# Antibody mutations at a helix and strand site on mycolyltransferase

An arginine stood out among the leucines and alanines of a helix on the target, a mycolyltransferase from Mycobacteriaceae. That helix, with neighbouring strands and loops, formed the site for a designed antibody Fv. All structures and outcomes here reflect how a prediction model saw the interface, and none was measured in a laboratory.

Target sequence: MLSGAPTTVSAPGVGEVTLDGATAEAYQKAGGEAALGAPTAQPQQIGDGTAVAFTNGTIYSSPSTGAHVVRGEILRAYLAAGGPTGELGFPTGEQTESGGGPTVSGGGWTSPFQNGTVSWVNKGNGVFGATVSAK

Starting Fv: VH: QVQLQQPGAELVKPGASVKLSCKASGYSITFSVSNWVKQRPGQGLEWIGNIVIVLREIHYNEKFKNKATLTVDTSSSTAYMQLSSLTSDDSAVYYCANRDGSIIYWGQGTLVTVSA VL: DIVMTQAAPSVPVTPGESVSISCRSSKSLSPSSIITLRYWFLQRPGQSPQLLIYRVSNRASGVPDRFSGSGSGTAFTLRISRVEAEDVGVYYCLQDEDGIYTFGAGTKLELK

This is the structural model for those sequences.
């Protein structure tokens, strides 16, 4: 089974953006423009992979990990930790709920990376915090 | 190699505005954090503010939020800072200081002189 | 309203001495803080600041191993083993808390 073909998307203020097959597949799986919005810049080479910023998230792709979405407060913490060229490396999967979910103290969301995780955790009283756990 | 290029000097009159530039090469400005820093002669470093383009956020030091306006043009890889209503207190060197990954890179600074 | 305090504005040294420069935040880390990052820079006369240490203890590329960083809580420290003449200049700490930068006032390292 072959990966999807490259896809071109028209983005306001950016022009036409060509997504490689892995990125295009991840974009559609995440819900496409309705979920992630349009690209906000042209694709960028970072390390041995690529990154494409969208209105509501970023897709990071590398040959060893495939393409995955990072979004929300986890994206903020990931960027602060240095992104793909930092200690964590590229994402290896999608954000999932953890610890009973975001409405439970100790619960929230977690995203996996080559060398660790980033979590956005409810600390109680509606206060959330990020945890970066490197392997 | 990363380079942040700034004009060396700007001479401006009191009451005017100036727009300073910082052209980046060697990294993706889109995925970086573009900071601006002020240094008066013989004085320390003061953070003015930054732009986090991926998150579409602009942060200002409260001291400068009515003085400085930050923008970035991703197509030209250039960060800008406009300083308004200039006075002699605005005479300083202004650096761009951009974080790519965990590393902060500095431009050589622009000397702004406010003189009648 | 965080203030970063560097204890000494100036430190005279003789080459070969070891010195420590400290930086202290006026507040403990915010419970809602996503990420706090801590840096050290050297500014030699007439030059832009140069990154020495990032994320508290990591040396930037090209920085000699006589420079080291450490710290926890509200305090972090730059240590210089066997100071050399080329190490003179002003040392600044920086804290980045959720995109908000606060510099220390600087510590000038001077030869006796």
């Amino acid at each position: 089974m072959l990966s999807g073909a490259p896809t071109t998307v028209s983005a306001p203020g950016v022009g036409e953006v060509t997504l490689d097959g892995a990125t295009a597949e991840a974009y559609q799986k995440a819900g496409g423009e309705a979920a992630l919005g349009a690209p906000t810049a042209q694709p960028q080479q970072i390390g041995d992979g690529t990154a494409v910023a969208f209105t509501n998230g970023t897709i990071y792709s590398s040959p060893s990990t495939g393409a995955h979405v990072v979004r929300g407060e986890i994206l903020r913490a990931y960027l602060a930790a240095g992104g793909p060229t930092g200690e964590l490396g590229f994402p290896t999967g999608e954000q999932t709920e953890s610890g009973g979910g975001p409405t439970v103290s100790g619960g929230g969301w977690t995203s996996p990376f080559q060398n660790g995780t980033v979590s956005w955790v409810n600390k109680g009283n509606g206060v959330f915090g990020a945890t970066v756990s490197a392997k | 190699q990363v380079q942040l290029q700034q004009p060396g000097a700007e001479l401006v009159k009191p009451g005017a505005s100036v727009k300073l530039s910082c052209k980046a090469s060697g990294y993706s400005i889109t995925f970086s954090v573009s900071n601006w820093v002020k240094q008066r002669p013989g004085q320390g470093l003061e953070w003015i503010g930054n732009i986090v383009i991926v998150l579409r956020e602009i942060h200002y030091n409260e001291k400068f939020k009515n003085k400085a306006t930050l923008t970035v043009d991703t197509s030209s890889s250039t960060a800008y800072m406009q300083l308004s209503s200039l006075t002699s207190d605005d005479s300083a060197v202004y650096y761009c200081a951009n974080r790519d990954g965990s590393i902060i890179y500095w431009g050589q600074g622009t000397l702004v002189t406010v003189s009648a | 309203d965080i203030v970063m305090t560097q204890a000494a504005p100036s430190v005279p040294v003789t080459p070969g001495e070891s010195v420590s420069i400290s930086c202290r935040s006026s507040k403990s880390l915010s419970p809602s803080s996503i990420i706090t990052l801590r840096y050290w820079f050297l500014q030699r006369p007439g030059q832009s600041p140069q990154l020495l240490i990032y994320r508290v203890s990591n040396r930037a590329s090209g920085v000699p191993d006589r420079f080291s960083g450490s710290g926890s809580g509200t305090a972090f420290t730059l240590r210089i083993s066997r100071v050399e003449a080329e190490d003179v200049g002003v040392y600044y700490c920086l804290q980045d808390e959720d995109g908000i930068y606060t510099f220390g006032a600087g510590t000038k390292l001077e030869l006796k």

Numbering is sequential along each chain and follows no antibody scheme. Binder residues are marked heavy or light, and all others belong to the target.

At the start, the helix arginine, Arg76, formed a salt bridge with heavy Glu57, while heavy Leu55 lay against Leu75, Arg76 and Leu79. Light Ile35 met the helix at Ala77 and Ala80, and on the strands heavy Ser28 hydrogen-bonded to Gln44. A script chose each mutation and applied it to the running best.

## Trial 1: light I34L

Light Ile34, in CDR-L1, rested against Arg76, Ala77, Trp120 and Ala130. Exchanging it for its isomer leucine was predicted to be neutral, so the starting design remained the running best. The leucine touched Gly129 and Ala130 and no longer reached the helix, which suggests that the original packing was not essential.

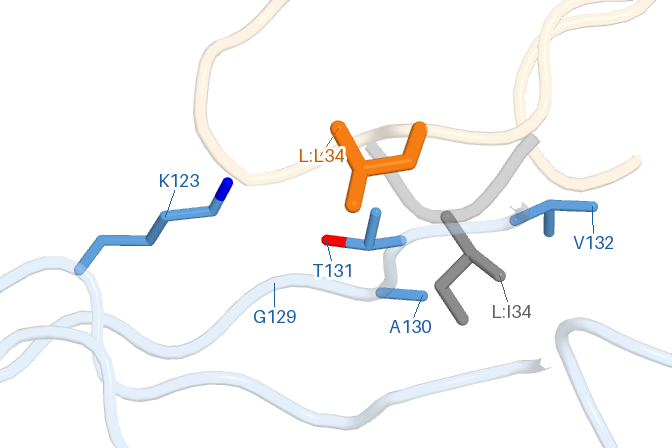
Light I34L near target Gly129, Ala130 and Val132, with the old binder laid onto the new pose, the old side chain gray, the new one orange and target residues blue. Throughout, dashed lines are the polar contacts of just the one model drawn; the discussion ignores those that don't recur across predictions.

## Trial 2: heavy V54I

This mutation added one carbon to heavy Val54, a CDR-H2 residue in contact with Leu79. The variant ranked lower and was dropped. Isoleucine kept the Leu79 contact and also reached Ala53 on a strand, so lost packing did not explain the result. The space between helix and strand may have been too tight to hold the larger side chain comfortably.

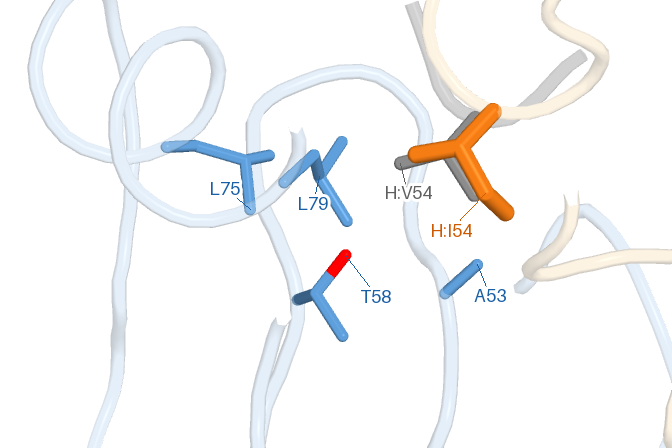
Heavy V54I among target Ala53, Thr58, Leu75 and Leu79.

## Trial 3: heavy R99L

In CDR-H3, heavy Arg99 donated a hydrogen bond to the backbone of Leu79. With leucine in its place, predicted binding was far weaker, and the arginine stayed.

The leucine found no consistent partner. Elsewhere, heavy Ser28 lost its bond to Gln44 and light Ile34 came away from Arg76 and Ala77, although heavy Phe31 gained contact with Val52. Carbonyls near the end of a helix are good acceptors for arginine, and a leucine side chain has no donor to offer them. The scattered changes suggest that this bond helped to position the whole Fv.

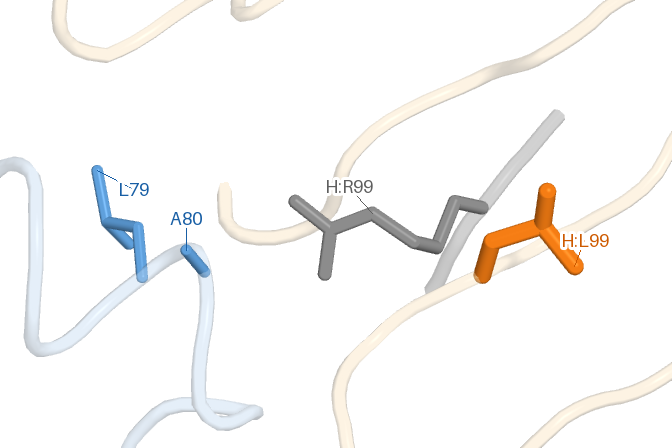
Heavy R99L beside target Leu79 and Ala80.

## Trial 4: heavy F31G

The ring of heavy Phe31, in CDR-H1, lay across the strands against Gln44, Ile46, Ala51, Ala53, Thr58 and Tyr60. Mutation to glycine removed the side chain altogether. This design ranked far worse and was discarded. It could not be placed reliably on the target, so there were no new contacts to interpret. The likely cost was the loss of broad, largely nonpolar packing, perhaps compounded by a more flexible loop.

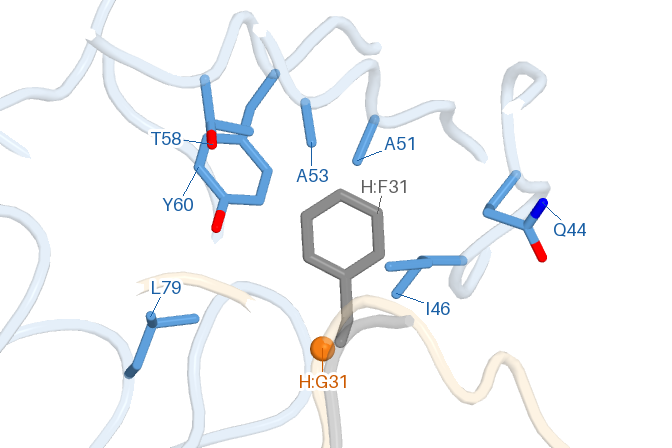
Heavy F31G, with the variant laid onto the earlier design's pose, among target Gln44, Ile46, Ala51, Ala53, Thr58 and Tyr60.

## Trial 5: heavy G101T

Threonine replaced heavy Gly101, a CDR-H3 residue that only grazed Gly82 and Thr85 in the loop after the helix. The mutation was predicted to be deleterious and was not kept. Threonine did settle against Gly82, so the contacts gave no clear reason. One possibility is that CDR-H3 needed a backbone shape that glycine adopts more easily than a beta-branched residue.

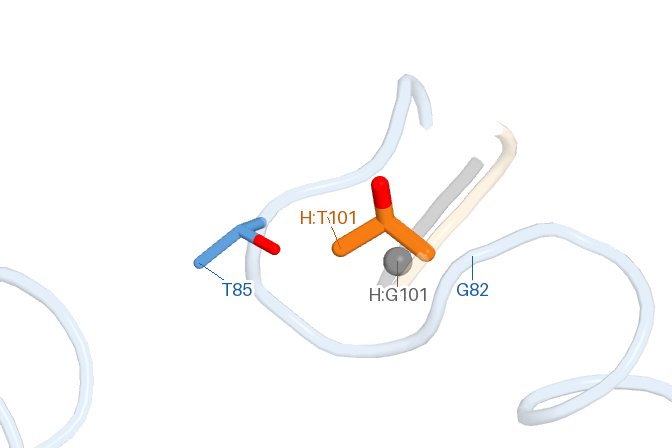
Heavy G101T next to target Gly82 and Thr85.

## Trial 6: heavy S102L

Heavy Ser102, one position further along CDR-H3, made glancing contact with Ala81 and Gly82. Changing it to leucine gave a design that ranked higher and became the running best.

The leucine packed against both residues, while light Ile34 lost its contact with Arg76. Alanine and glycine leave an open, uncharged surface at the end of the helix, and a longer nonpolar side chain probably covered it better than a small polar one.

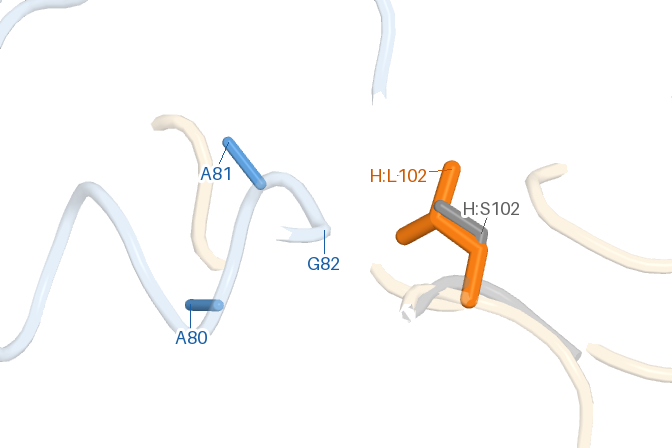
Heavy S102L with target Ala80, Ala81 and Gly82.

## Trial 7: heavy E57Y

On the design now carrying heavy Leu102, tyrosine replaced heavy Glu57, the CDR-H2 salt-bridge partner of Arg76. The ranking hardly moved, and glutamate was retained. Tyrosine lay against Arg76, and light Ile34 picked up contact with Trp120. Aromatic rings can pack favorably against arginine, which may have offset the loss of the charge pair.

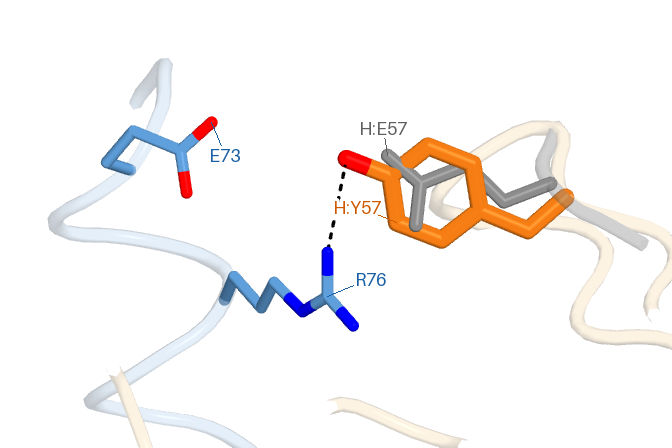
Heavy E57Y near target Glu73 and Arg76.

## Trial 8: heavy R56D

Heavy Arg56, also in CDR-H2, leaned on Thr55 and hydrogen-bonded to its backbone. Aspartate shortened the side chain and reversed its charge. Predicted binding was about the same, leaving the running best unchanged.

The aspartate made no lasting contact with the target, while light Ile35 gained one with Ala77. The bond to Thr55 apparently contributed little, in contrast to the backbone bond made by heavy Arg99.

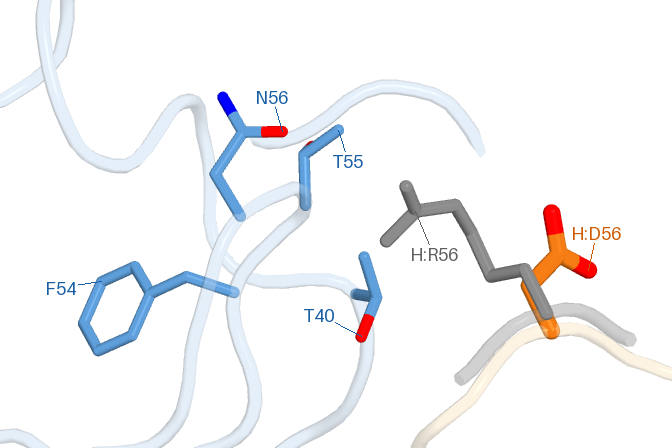
Heavy R56D near target Thr40, Phe54, Thr55 and Asn56.

## Trial 9: heavy V54F

This trial put phenylalanine in place of heavy Val54, which sat against Leu79. The variant ranked far lower and was set aside, having yielded no trustworthy binding geometry. Taken with the isoleucine result, this suggests a size limit: one extra carbon was unfavorable, and a whole ring much more so.

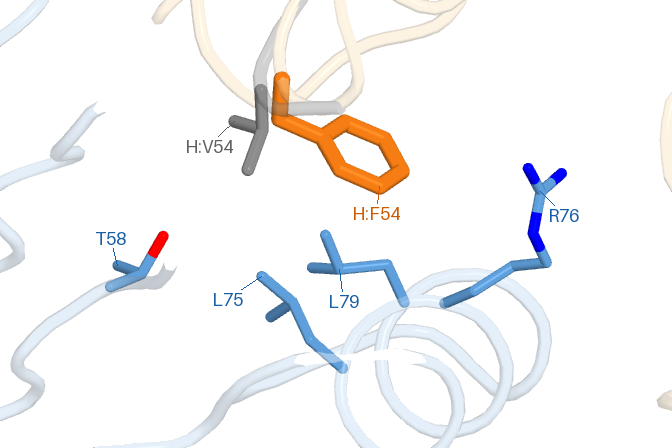
Heavy V54F with target Thr58, Leu75, Arg76 and Leu79.

## Trial 10: heavy F31A

In the running best, heavy Phe31 touched Gln44, Ile46, Ala51, Val52, Ala53 and Thr58. Trimming it to alanine weakened predicted binding, so phenylalanine was kept.

The remaining methyl group only brushed Ile46. Contacts also shifted in CDR-H3, where heavy Asp100 and the backbone of heavy Gly101 formed hydrogen bonds to Thr85, and heavy Leu102 traded Gly82 for Glu87. These gains apparently could not replace the ring's packing. The penalty was milder than with glycine, although the two mutations were made on different backgrounds.

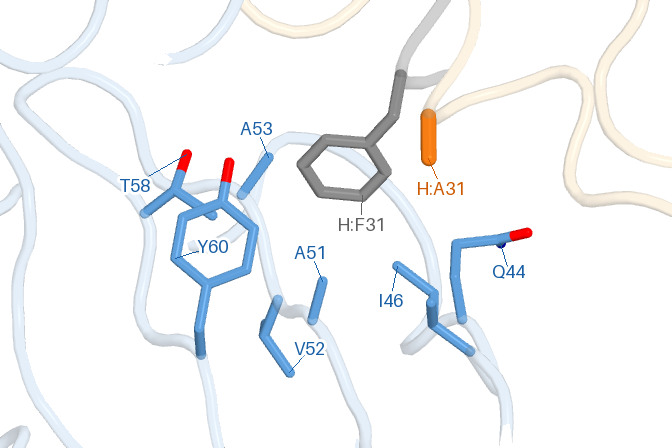
Heavy F31A among target Gln44, Ile46, Ala51, Val52, Ala53, Thr58 and Tyr60.

## Trial 11: light I34L

Leucine was tried again at light Ile34, which by now made only faint contact with Ala77. The design ranked level with the running best, and isoleucine stayed. This time the leucine lay against Glu87, Leu88 and Val132, different partners from those in trial 1. A side chain that changed neighbours so freely without affecting the outcome was probably in a loosely constrained part of the interface.

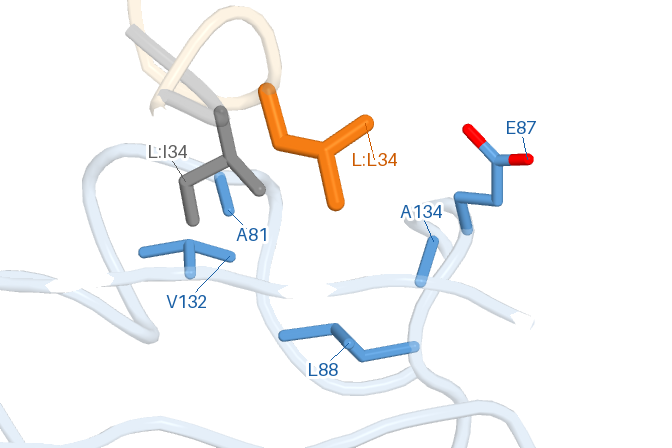
Light I34L, with the old binder laid onto the new pose, near target Ala81, Glu87, Leu88 and Val132.

## Trial 12: light R55K

Light Arg55, in CDR-L2, lay alongside Glu87 and formed a salt bridge with it. Substituting lysine was predicted to be neutral, and the mutation was not carried forward. Lysine preserved both the packing and the salt bridge, so either positive side chain seemed adequate. Whether the charge itself was needed went untested.

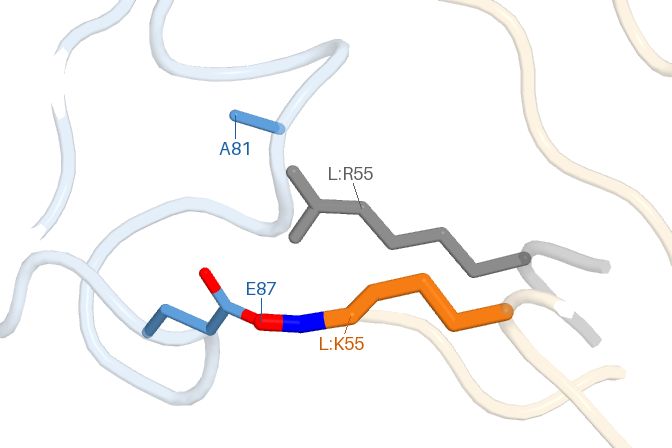
Light R55K beside target Ala81 and Glu87.

## Trial 13: light G99F

Phenylalanine was introduced at light Gly99, a CDR-L3 position with no regular partner on the target. The mutation was predicted to be beneficial, and it joined heavy S102L in the running best.

The new ring packed against Arg76, Leu79 and Ala80 on one face of the helix. Polar contacts appeared as well: heavy Arg99 added a hydrogen bond to the backbone of Ala80, and light Asp98 formed a salt bridge with Arg76. The ring probably filled unused space over a mostly nonpolar surface and may have steadied its neighbours, though the trial could not separate those effects.

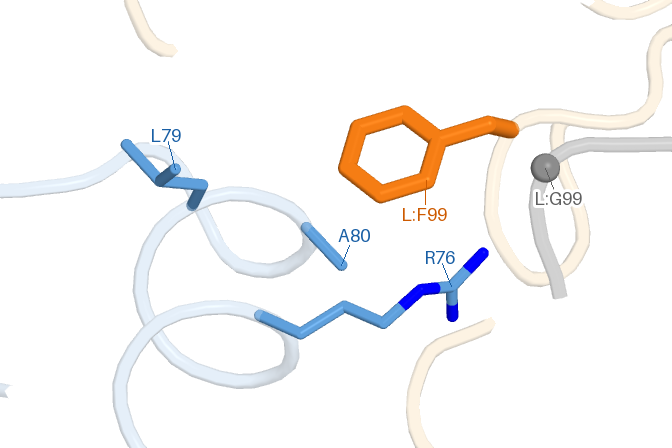
Light G99F with target Arg76, Leu79 and Ala80.

## Trial 14: heavy R99H

Heavy Arg99, now hydrogen-bonded to the backbones of Leu79 and Ala80, was changed to histidine. The result ranked worse, and arginine was retained. Histidine held no stable contact with the target, and heavy Phe31 lost touch with Tyr60. Although histidine can donate hydrogen bonds, it was probably too short to reach these carbonyls. Together with the leucine variant, it suggests that the position needed both length and a donor group.

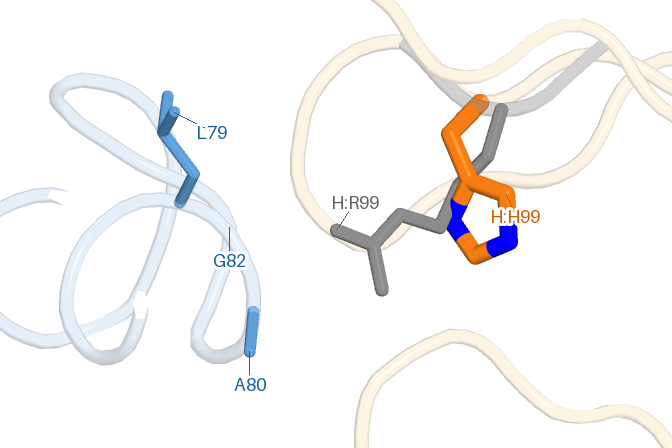
Heavy R99H near target Leu79, Ala80 and Gly82.

## The resulting design

The overall best was the design from trial 13, carrying heavy S102L and light G99F. It ranked far higher than the start, and its interface was predicted with confidence.

Final Fv: VH: QVQLQQPGAELVKPGASVKLSCKASGYSITFSVSNWVKQRPGQGLEWIGNIVIVLREIHYNEKFKNKATLTVDTSSSTAYMQLSSLTSDDSAVYYCANRDGLIIYWGQGTLVTVSA VL: DIVMTQAAPSVPVTPGESVSISCRSSKSLSPSSIITLRYWFLQRPGQSPQLLIYRVSNRASGVPDRFSGSGSGTAFTLRISRVEAEDVGVYYCLQDEDFIYTFGAGTKLELK

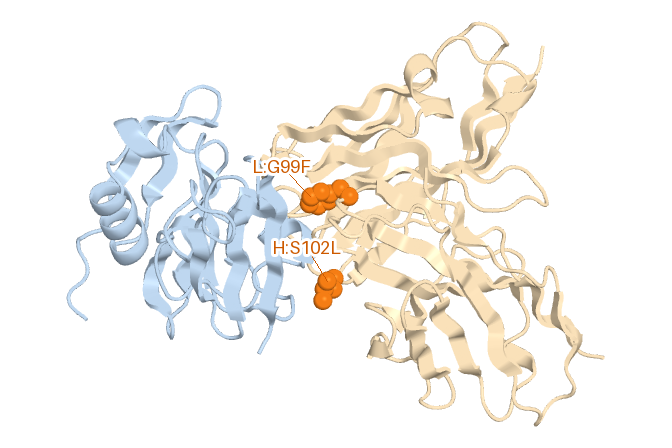
The whole final complex, with the target pale blue, the binder pale orange and the side chains of heavy S102L and light G99F as orange spheres.

## What the target wanted from a binder

The predictions favored a large aromatic side chain at heavy 31, spread over the strands around Ile46, Ala53 and Tyr60, and an arginine at heavy 99, long enough to bond to the helix backbone at Leu79 and Ala80. They also rewarded nonpolar bulk at two positions that had made little or no contact. Phenylalanine at light 99 covered the helix face, and leucine at heavy 102 ended up against Gly82 and Gly86 in the following loop.

Extra bulk was not welcome everywhere. The predictions preferred a compact valine at heavy 54, next to Leu79, and glycine at heavy 101, even when a larger residue added contact. They were more tolerant at other positions, accepting isoleucine or leucine at light 34, arginine or lysine at light 55, arginine or aspartate at heavy 56, and glutamate or tyrosine at heavy 57. On this computed evidence, the changes to avoid were shrinking heavy Phe31, swapping heavy Arg99 for a shorter side chain, and enlarging heavy Val54 or heavy Gly101.